User: How does a binder grip a site that mixes an exposed strand, whose backbone needs hydrogen-bond partners, with greasy side chains that need cover from water? The target is a toxin SymE-like domain-containing protein from Comamonadaceae.

Target sequence: MNTETVNNTGIRIGHFYKVPRGFEMPFAGRWLKAVGHHAGCINFRAAAGNFLSLGNATAELLAKHADEVRVTSPKSFC

Starting minibinder, 91 residues: MKKRYAVFADANGKSRPIPFRTLDELLAKLERELKDSPASYDEVRAQLVMAWRERRKIFILFRDSDGNQMMVVLDPNSANLKPFKKYRLLQ

Co-folded model of the target and the binder:
């Protein structure tokens, strides 16, 4: 799905979000790429080909508190 | 059918393996674990089906009905997924 902001979370598909190191979640301090949503969750691609699925509330916190947001792939993502 | 393991991490950060032979068995076990949070189970099930079908490792971070943060991890390509004590990707 390549539409606008998903469920008002602030996550934009195709954008990259750097997870704050203080978050209690997988990939803290790492980059995630928003790749779509499915069944009320937003799906992210992480390093090494892993997927991370976040419910809308957690995705909203990521969008609000991400250390950085980029429209292009960071070098450390791949 | 070969025995596989998913990982379930509860709100206290403790994780444990869930043995299964088929995806349906895993889903049935998770439905029991989340019997008090059926909406959360529905979300987790949908993501596991997608990950299984795409043969991709997935980390599913969700909340139960009480707001407790929980996680399920599935690796369709590995029979040896082991529990983590923390939410870190070191395997």
């Amino acid at each position: 799905m390549n539409t606008e902001t998903v469920n008002n979370t602030g996550i934009r598909i195709g954008h990259f979000y750097k997870v704050p190191r203080g978050f209690e979640m997988p990939f803290a301090g790492r980059w995630l790429k928003a790749v779509g949503h499915h069944a009320g969750c937003i799906n992210f691609r992480a390093a090494a080909g892993n997927f991370l699925s976040l419910g809308n509330a957690t995705a909203e916190l990521l969008a609000k508190h991400a250390d950085e947001v980029r429209v292009t792939s960071p070098k450390s993502f791949c | 059918m070969k025995k596989r393991y998913a990982v379930f991490a509860d709100a206290n950060g403790k994780s444990r393996p869930i043995p299964f032979r088929t995806l349906d068995e895993l889903l049935a076990k998770l439905e029991r674990e989340l019997k008090d949070s059926p909406a959360s189970y529905d979300e987790v099930r949908a993501q596991l089906v997608m990950a299984w079908r795409e043969r991709r490792k997935i980390f599913i971070l969700f909340r139960d009905s009480d707001g407790n943060q929980m996680m399920v991890v599935l690796d369709p390509n590995s029979a040896n997924l082991k529990p983590f004590k923390k939410y870190r990707l070191l395997q």

Reply: All structures and binding effects here are computed, not measured. Binder residues Lys57, Phe59 and Leu61 pair backbone to backbone with the target strand at Phe51, Ser53 and Gly55. Their neighborhood covers the target's Met25, Pro26 and Phe27, while the binder's second helix meets target Cys41 and Asn43.

User: Is predicted binding worse or better with Glu43Tyr + Met50Gln?

Reply: Neither, so the starting design remains the template. On the helix, Tyr43 adds hydrogen bonding to target Ser53, but Gln50 leaves target Asn43, and binder Gln47 loses its bond to target His38. These changes may cancel.

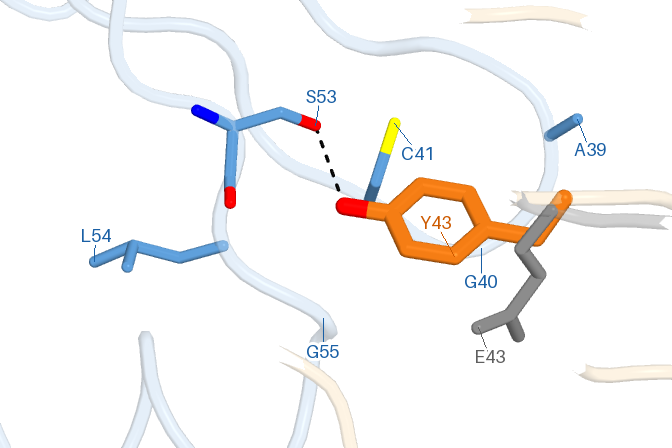
Glu43Tyr near target Cys41 and Ser53, with the old side chain gray, the new one orange and target residues blue. Here and below, any dashes link polar atoms that lie close in one sampled model; the discussion ignores those that don't recur across predictions.

User: In which direction does Ile58Ser + Ile60Asp push binding?

Reply: Steeply downward in the prediction, with no reliable placement of the binder. These strand isoleucines rest on target Phe51 and Ser53, so polar replacements probably remove useful packing.

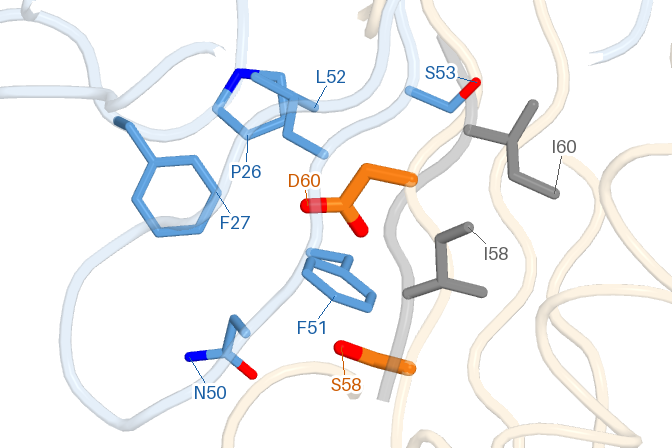
Ile58Ser + Ile60Asp laid onto the template's pose, near target Phe51 and Ser53.

User: Is Glu43Trp + Leu61His bad news for binding?

Reply: Yes, predicted binding is far worse, and the arrangement becomes uncertain. Binder Glu43 touches target Cys41, while Leu61 nestles among target Met25, Pro26 and Leu54. Histidine may suit that oily patch poorly, though the bulky tryptophan could contribute.

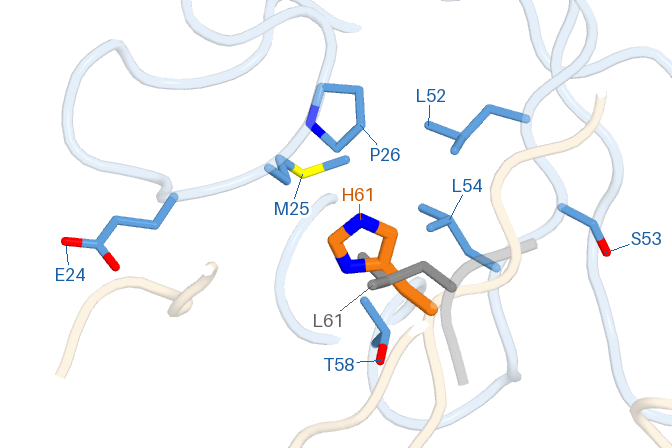
Leu61His beside target Met25, Pro26 and Leu54.

User: Is the Tyr41Phe + Glu43Lys variant a better binder than the template?

Reply: Yes, it is predicted to be, and it becomes the template. Helix position 41 has no lasting target contact either way, and Lys43 touches target Cys41 as glutamate does. Binder Tyr87 and Arg88 gain contacts with target Glu24, so the benefit may be indirect.

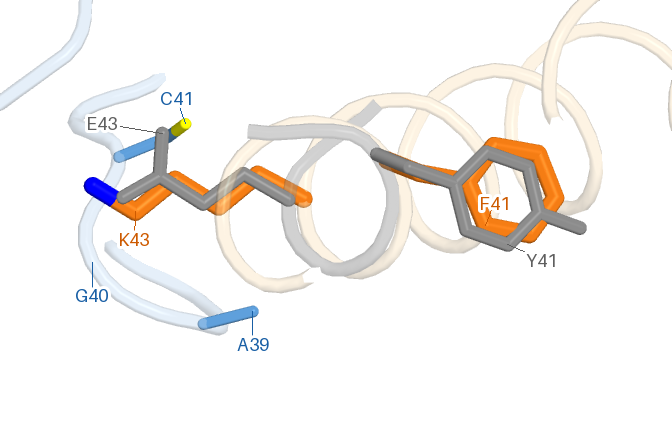
Tyr41Phe + Glu43Lys with target Ala39, Gly40 and Cys41.

User: Is binding worse or better with Ile58Ser + Phe59Lys?

Reply: Far worse, as modelled, with no dependable bound structure. Binder Ile58 lies against target Phe51, and binder Phe59 against target Pro26 and Phe27. Losing nonpolar cover on both faces of the strand is a likely cause.

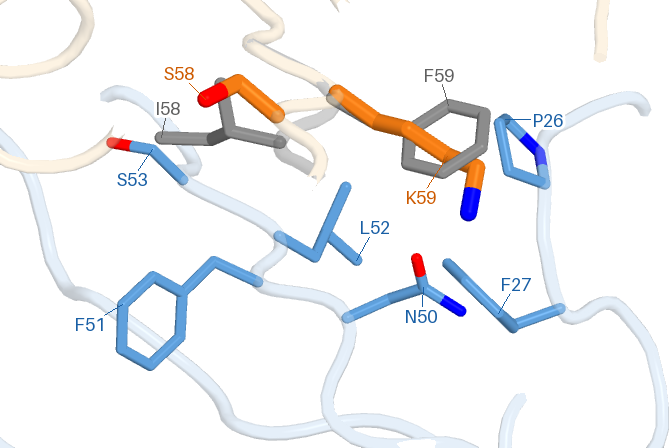
Ile58Ser + Phe59Lys laid onto the template's pose, near target Pro26, Phe27 and Phe51.

User: Which way does Arg56Glu + Phe59Asp push predicted binding?

Reply: Sharply downward, leaving the binder's position unresolved. The template's loop residue Arg56 rests on target Phe51 and hydrogen-bonds to the backbone carbonyl of target Gly49. Glutamate cannot donate that bond, and aspartate at 59 would bring charge to a nonpolar patch.

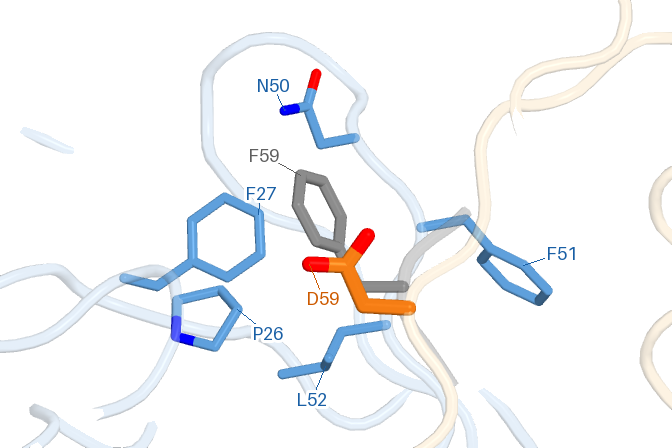
Phe59Asp beside target Pro26 and Phe27.

User: Is Gln47Glu + Arg56Glu bad news?

Reply: Yes, very bad for predicted binding, and no convincing complex emerges. Binder Gln47 hydrogen-bonds to target Asn43 and the backbone of target His38. Both edits remove hydrogen-bond donors and add negative charge, so either could be responsible.

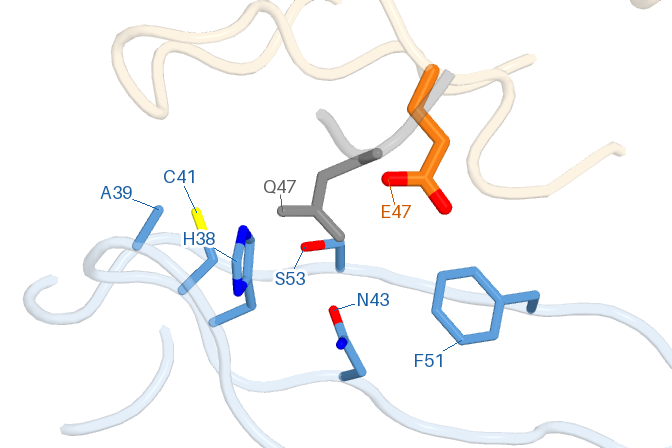
Gln47Glu among target His38, Cys41, Asn43 and Ser53.

User: Does Asp42Arg + Asn80Lys make a better binder than the template?

Reply: Yes, by prediction, and both edits carry forward. Neither helix position 42 nor loop position 80 holds a target contact before or after. Binder Leu61 regains packing on target Pro26, but the contacts leave the gain largely unexplained.

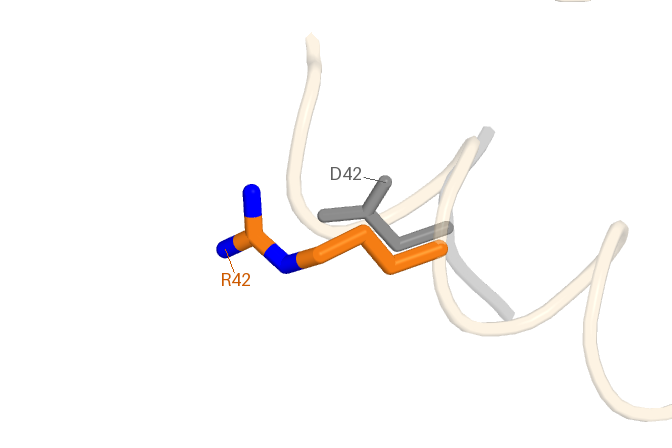
Asp42Arg, with no target residue close enough to draw.

User: Is modelled binding worse or better with Gln47Val + Leu61Lys?

Reply: Far worse, with no trustworthy fit. Valine cannot reproduce the side-chain hydrogen bonds to target His38 and Asn43, and lysine would put a charge beside target Met25 and Leu54. Both plausibly hurt.

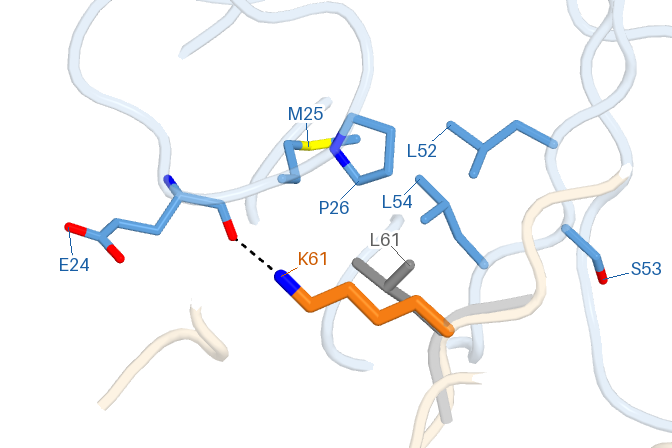
Leu61Lys near target Met25, Pro26 and Leu54.

User: In which direction does Arg56Thr + Phe59Met move binding?

Reply: Far downward, as computed. The strands still pair, but Thr56 lacks the bond to target Gly49, and Met59 keeps target Pro26 while losing Phe27. Binder Leu61 also trades target Pro26 for Thr58. Being greasy may not suffice at 59, though the edits are not separated.

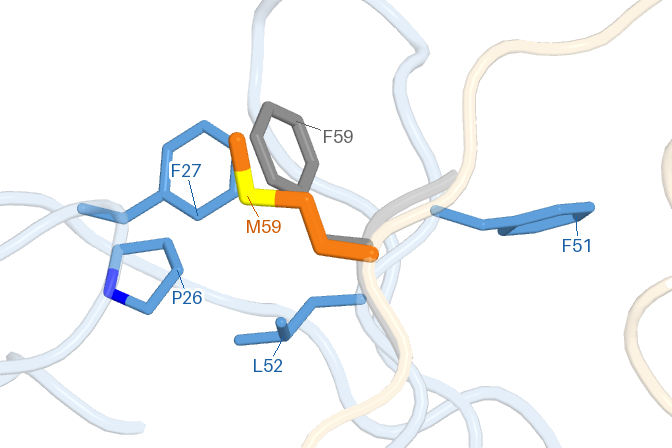
Phe59Met beside target Pro26 and Phe27.

User: Is Lys57Gln + Leu90Ala bad news for binding?

Reply: Yes, the predicted loss is large. Gln57 retains backbone pairing with target Phe51 but loses lysine's packing on target Asn50. Loop position 90 has no persistent target contact in either form, so the contacts hardly explain so big a drop.

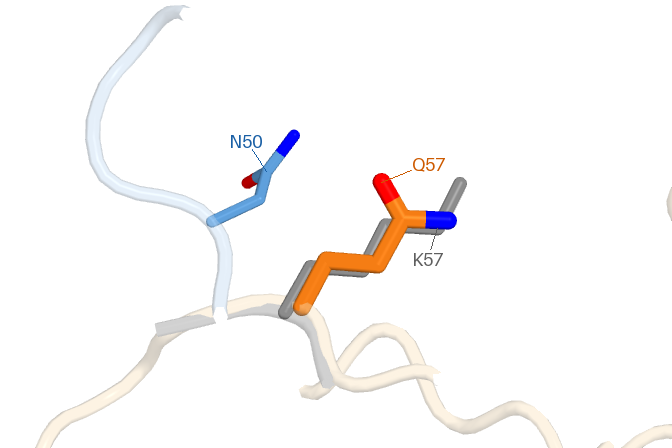
Lys57Gln beside target Asn50.

User: Is the Ile60Phe + Gln69Ser variant better than the template?

Reply: No, it is predicted to be a poorer binder. Phe60 reaches target Cys41 as well as Ser53, but Ser69, on the next binder strand, loses glutamine's hydrogen bond to target Thr58. Binder Arg56 also sits near the like-charged target Arg45. The added packing apparently does not compensate.

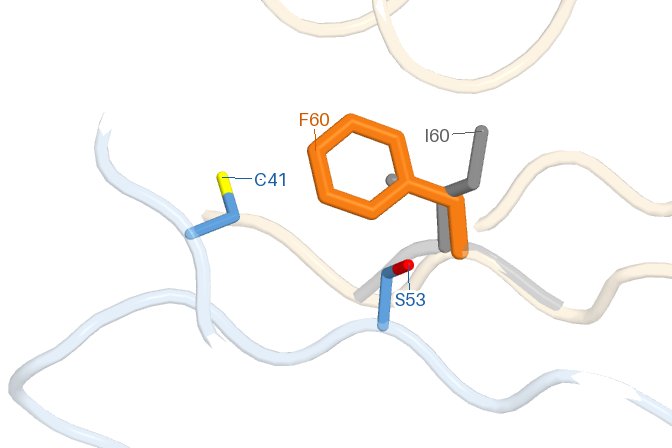
Ile60Phe beside target Cys41 and Ser53.

User: Is binding worse or better with Ala46Met + Met50Arg?

Reply: Far worse in the prediction. On the helix, Met46 extends alanine's contact with target His38 to Ala39. However, Arg50 only grazes target His38 and Asn43, whereas methionine lies against target Asn43 and Phe51. Losing that cover may be the cost.

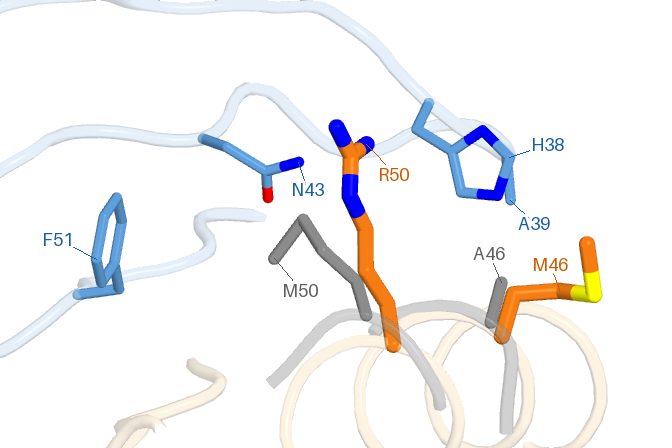
Ala46Met + Met50Arg near target His38, Ala39, Asn43 and Phe51.

User: Where does Glu54Asn + Phe59Lys push predicted binding?

Reply: A long way down. Helix residue 54 loses its contact with target Phe51, and Lys59 touches target Pro26 but no longer Phe27. Backbone pairing survives, suggesting that it needs side-chain packing to support it.

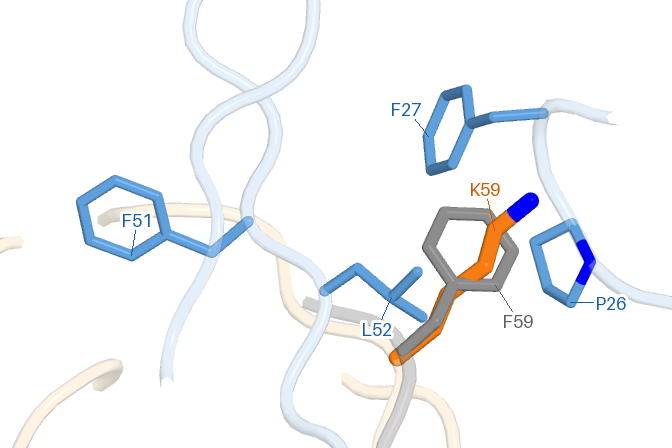
Phe59Lys near target Pro26, Phe27 and Phe51.

User: Is Tyr87Phe + Leu90Pro bad news?

Reply: No, it is good news for predicted binding, and this variant becomes the template. In the binder's tail, Phe87 gives up tyrosine's packing on target Met25 and Pro26 and merely brushes Glu24. Pro90, unlike leucine, settles against target Phe23. Proline often fits well on aromatic rings, which may explain the gain, although neither edit is tested alone.

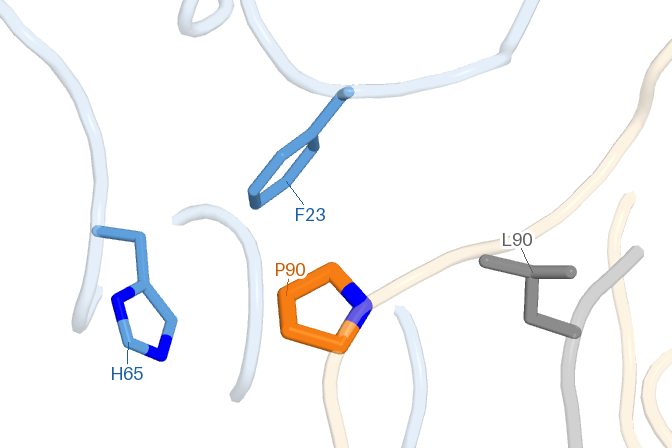
Leu90Pro near target Phe23 and His65, with the old binder laid onto the new pose.

User: Does the Arg56Glu + Phe59Asn variant bind better than the template?

Reply: No, it is expected to bind far more poorly. Salt bridges form from binder Glu56 to target Arg45 and from binder Arg88 to target Glu24. Yet position 56 loses its bond to target Gly49, and position 59 loses target Phe27. Those losses seem to outweigh the charge pairing.

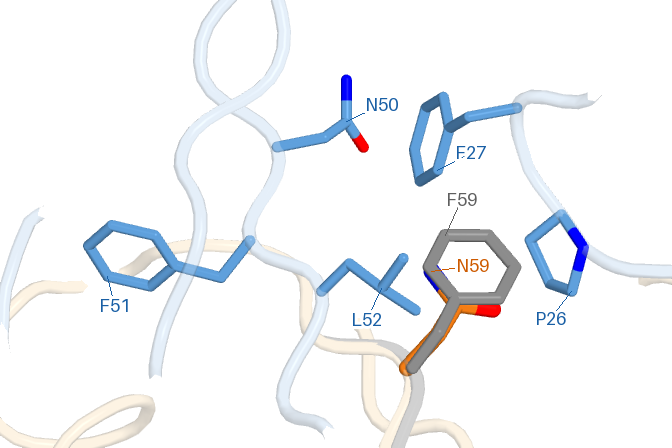
Phe59Asn beside target Pro26 and Phe27.

User: Is Arg56Glu + Leu89Ile worse or better for predicted binding?

Reply: Far worse, and the bound geometry is uncertain. In the template, Arg56 engages target Gly49 and Phe51, while Leu89 covers target Phe23 and Met25. Every variant containing Arg56Glu fares badly, which makes it the suspect, but isoleucine's different branching could also disturb the tail.

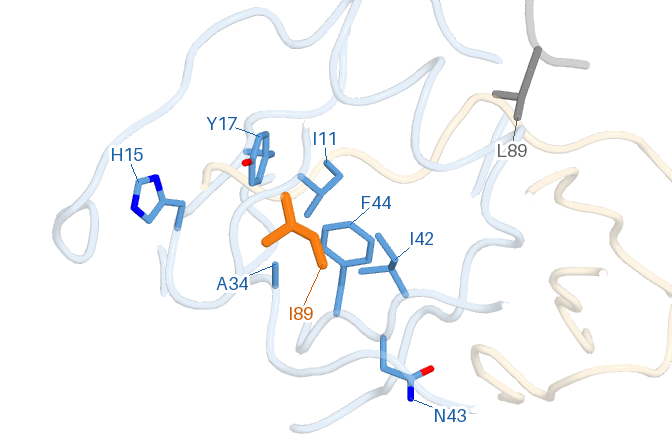
Leu89Ile laid onto the template's pose, with target residues including Tyr17, Ile42 and Phe44.

User: Which design comes out best overall?

Reply: The one carrying Tyr41Phe + Asp42Arg + Glu43Lys + Asn80Lys + Tyr87Phe + Leu90Pro. It is predicted to bind far better than the start, with a confidently modelled interface.

Final sequence: MKKRYAVFADANGKSRPIPFRTLDELLAKLERELKDSPASFRKVRAQLVMAWRERRKIFILFRDSDGNQMMVVLDPNSAKLKPFKKFRLPQ

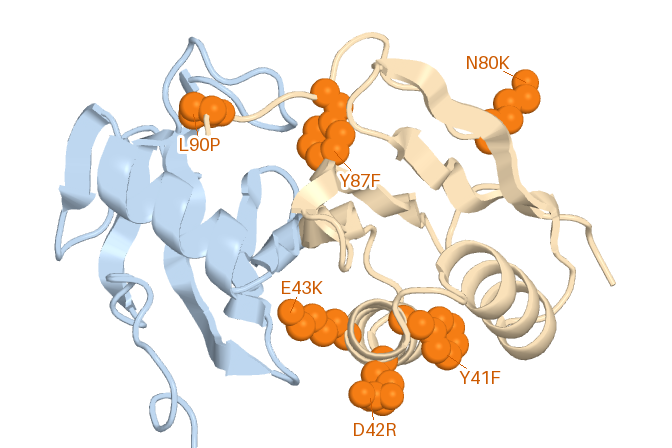
The final complex, with the target pale blue, the binder pale orange and side chains that differ from the start as orange spheres.

User: What does this target want from a binder?

Reply: The predictions favor backbone pairing from binder positions 57, 59 and 61, supported by nonpolar side chains: Ile58 on target Phe51, aromatic Phe59 on target Pro26 and Phe27, Ile60 on target Ser53, and Leu61 on target Met25 and Leu54. Around that core, they favor hydrogen-bond donors at binder Gln47 and Arg56, packing from binder Met50, Glu54 and Lys57, and a tail whose Leu89 and Pro90 cover target Phe23.

Because the edits come in pairs, individual preferences remain inferences. Added positive charge at binder positions 42, 43 and 80 accompanies predicted gains. The predictions argue against polar or charged side chains at 58 through 61, and against trading Arg56 for an acid, even when a salt bridge is on offer.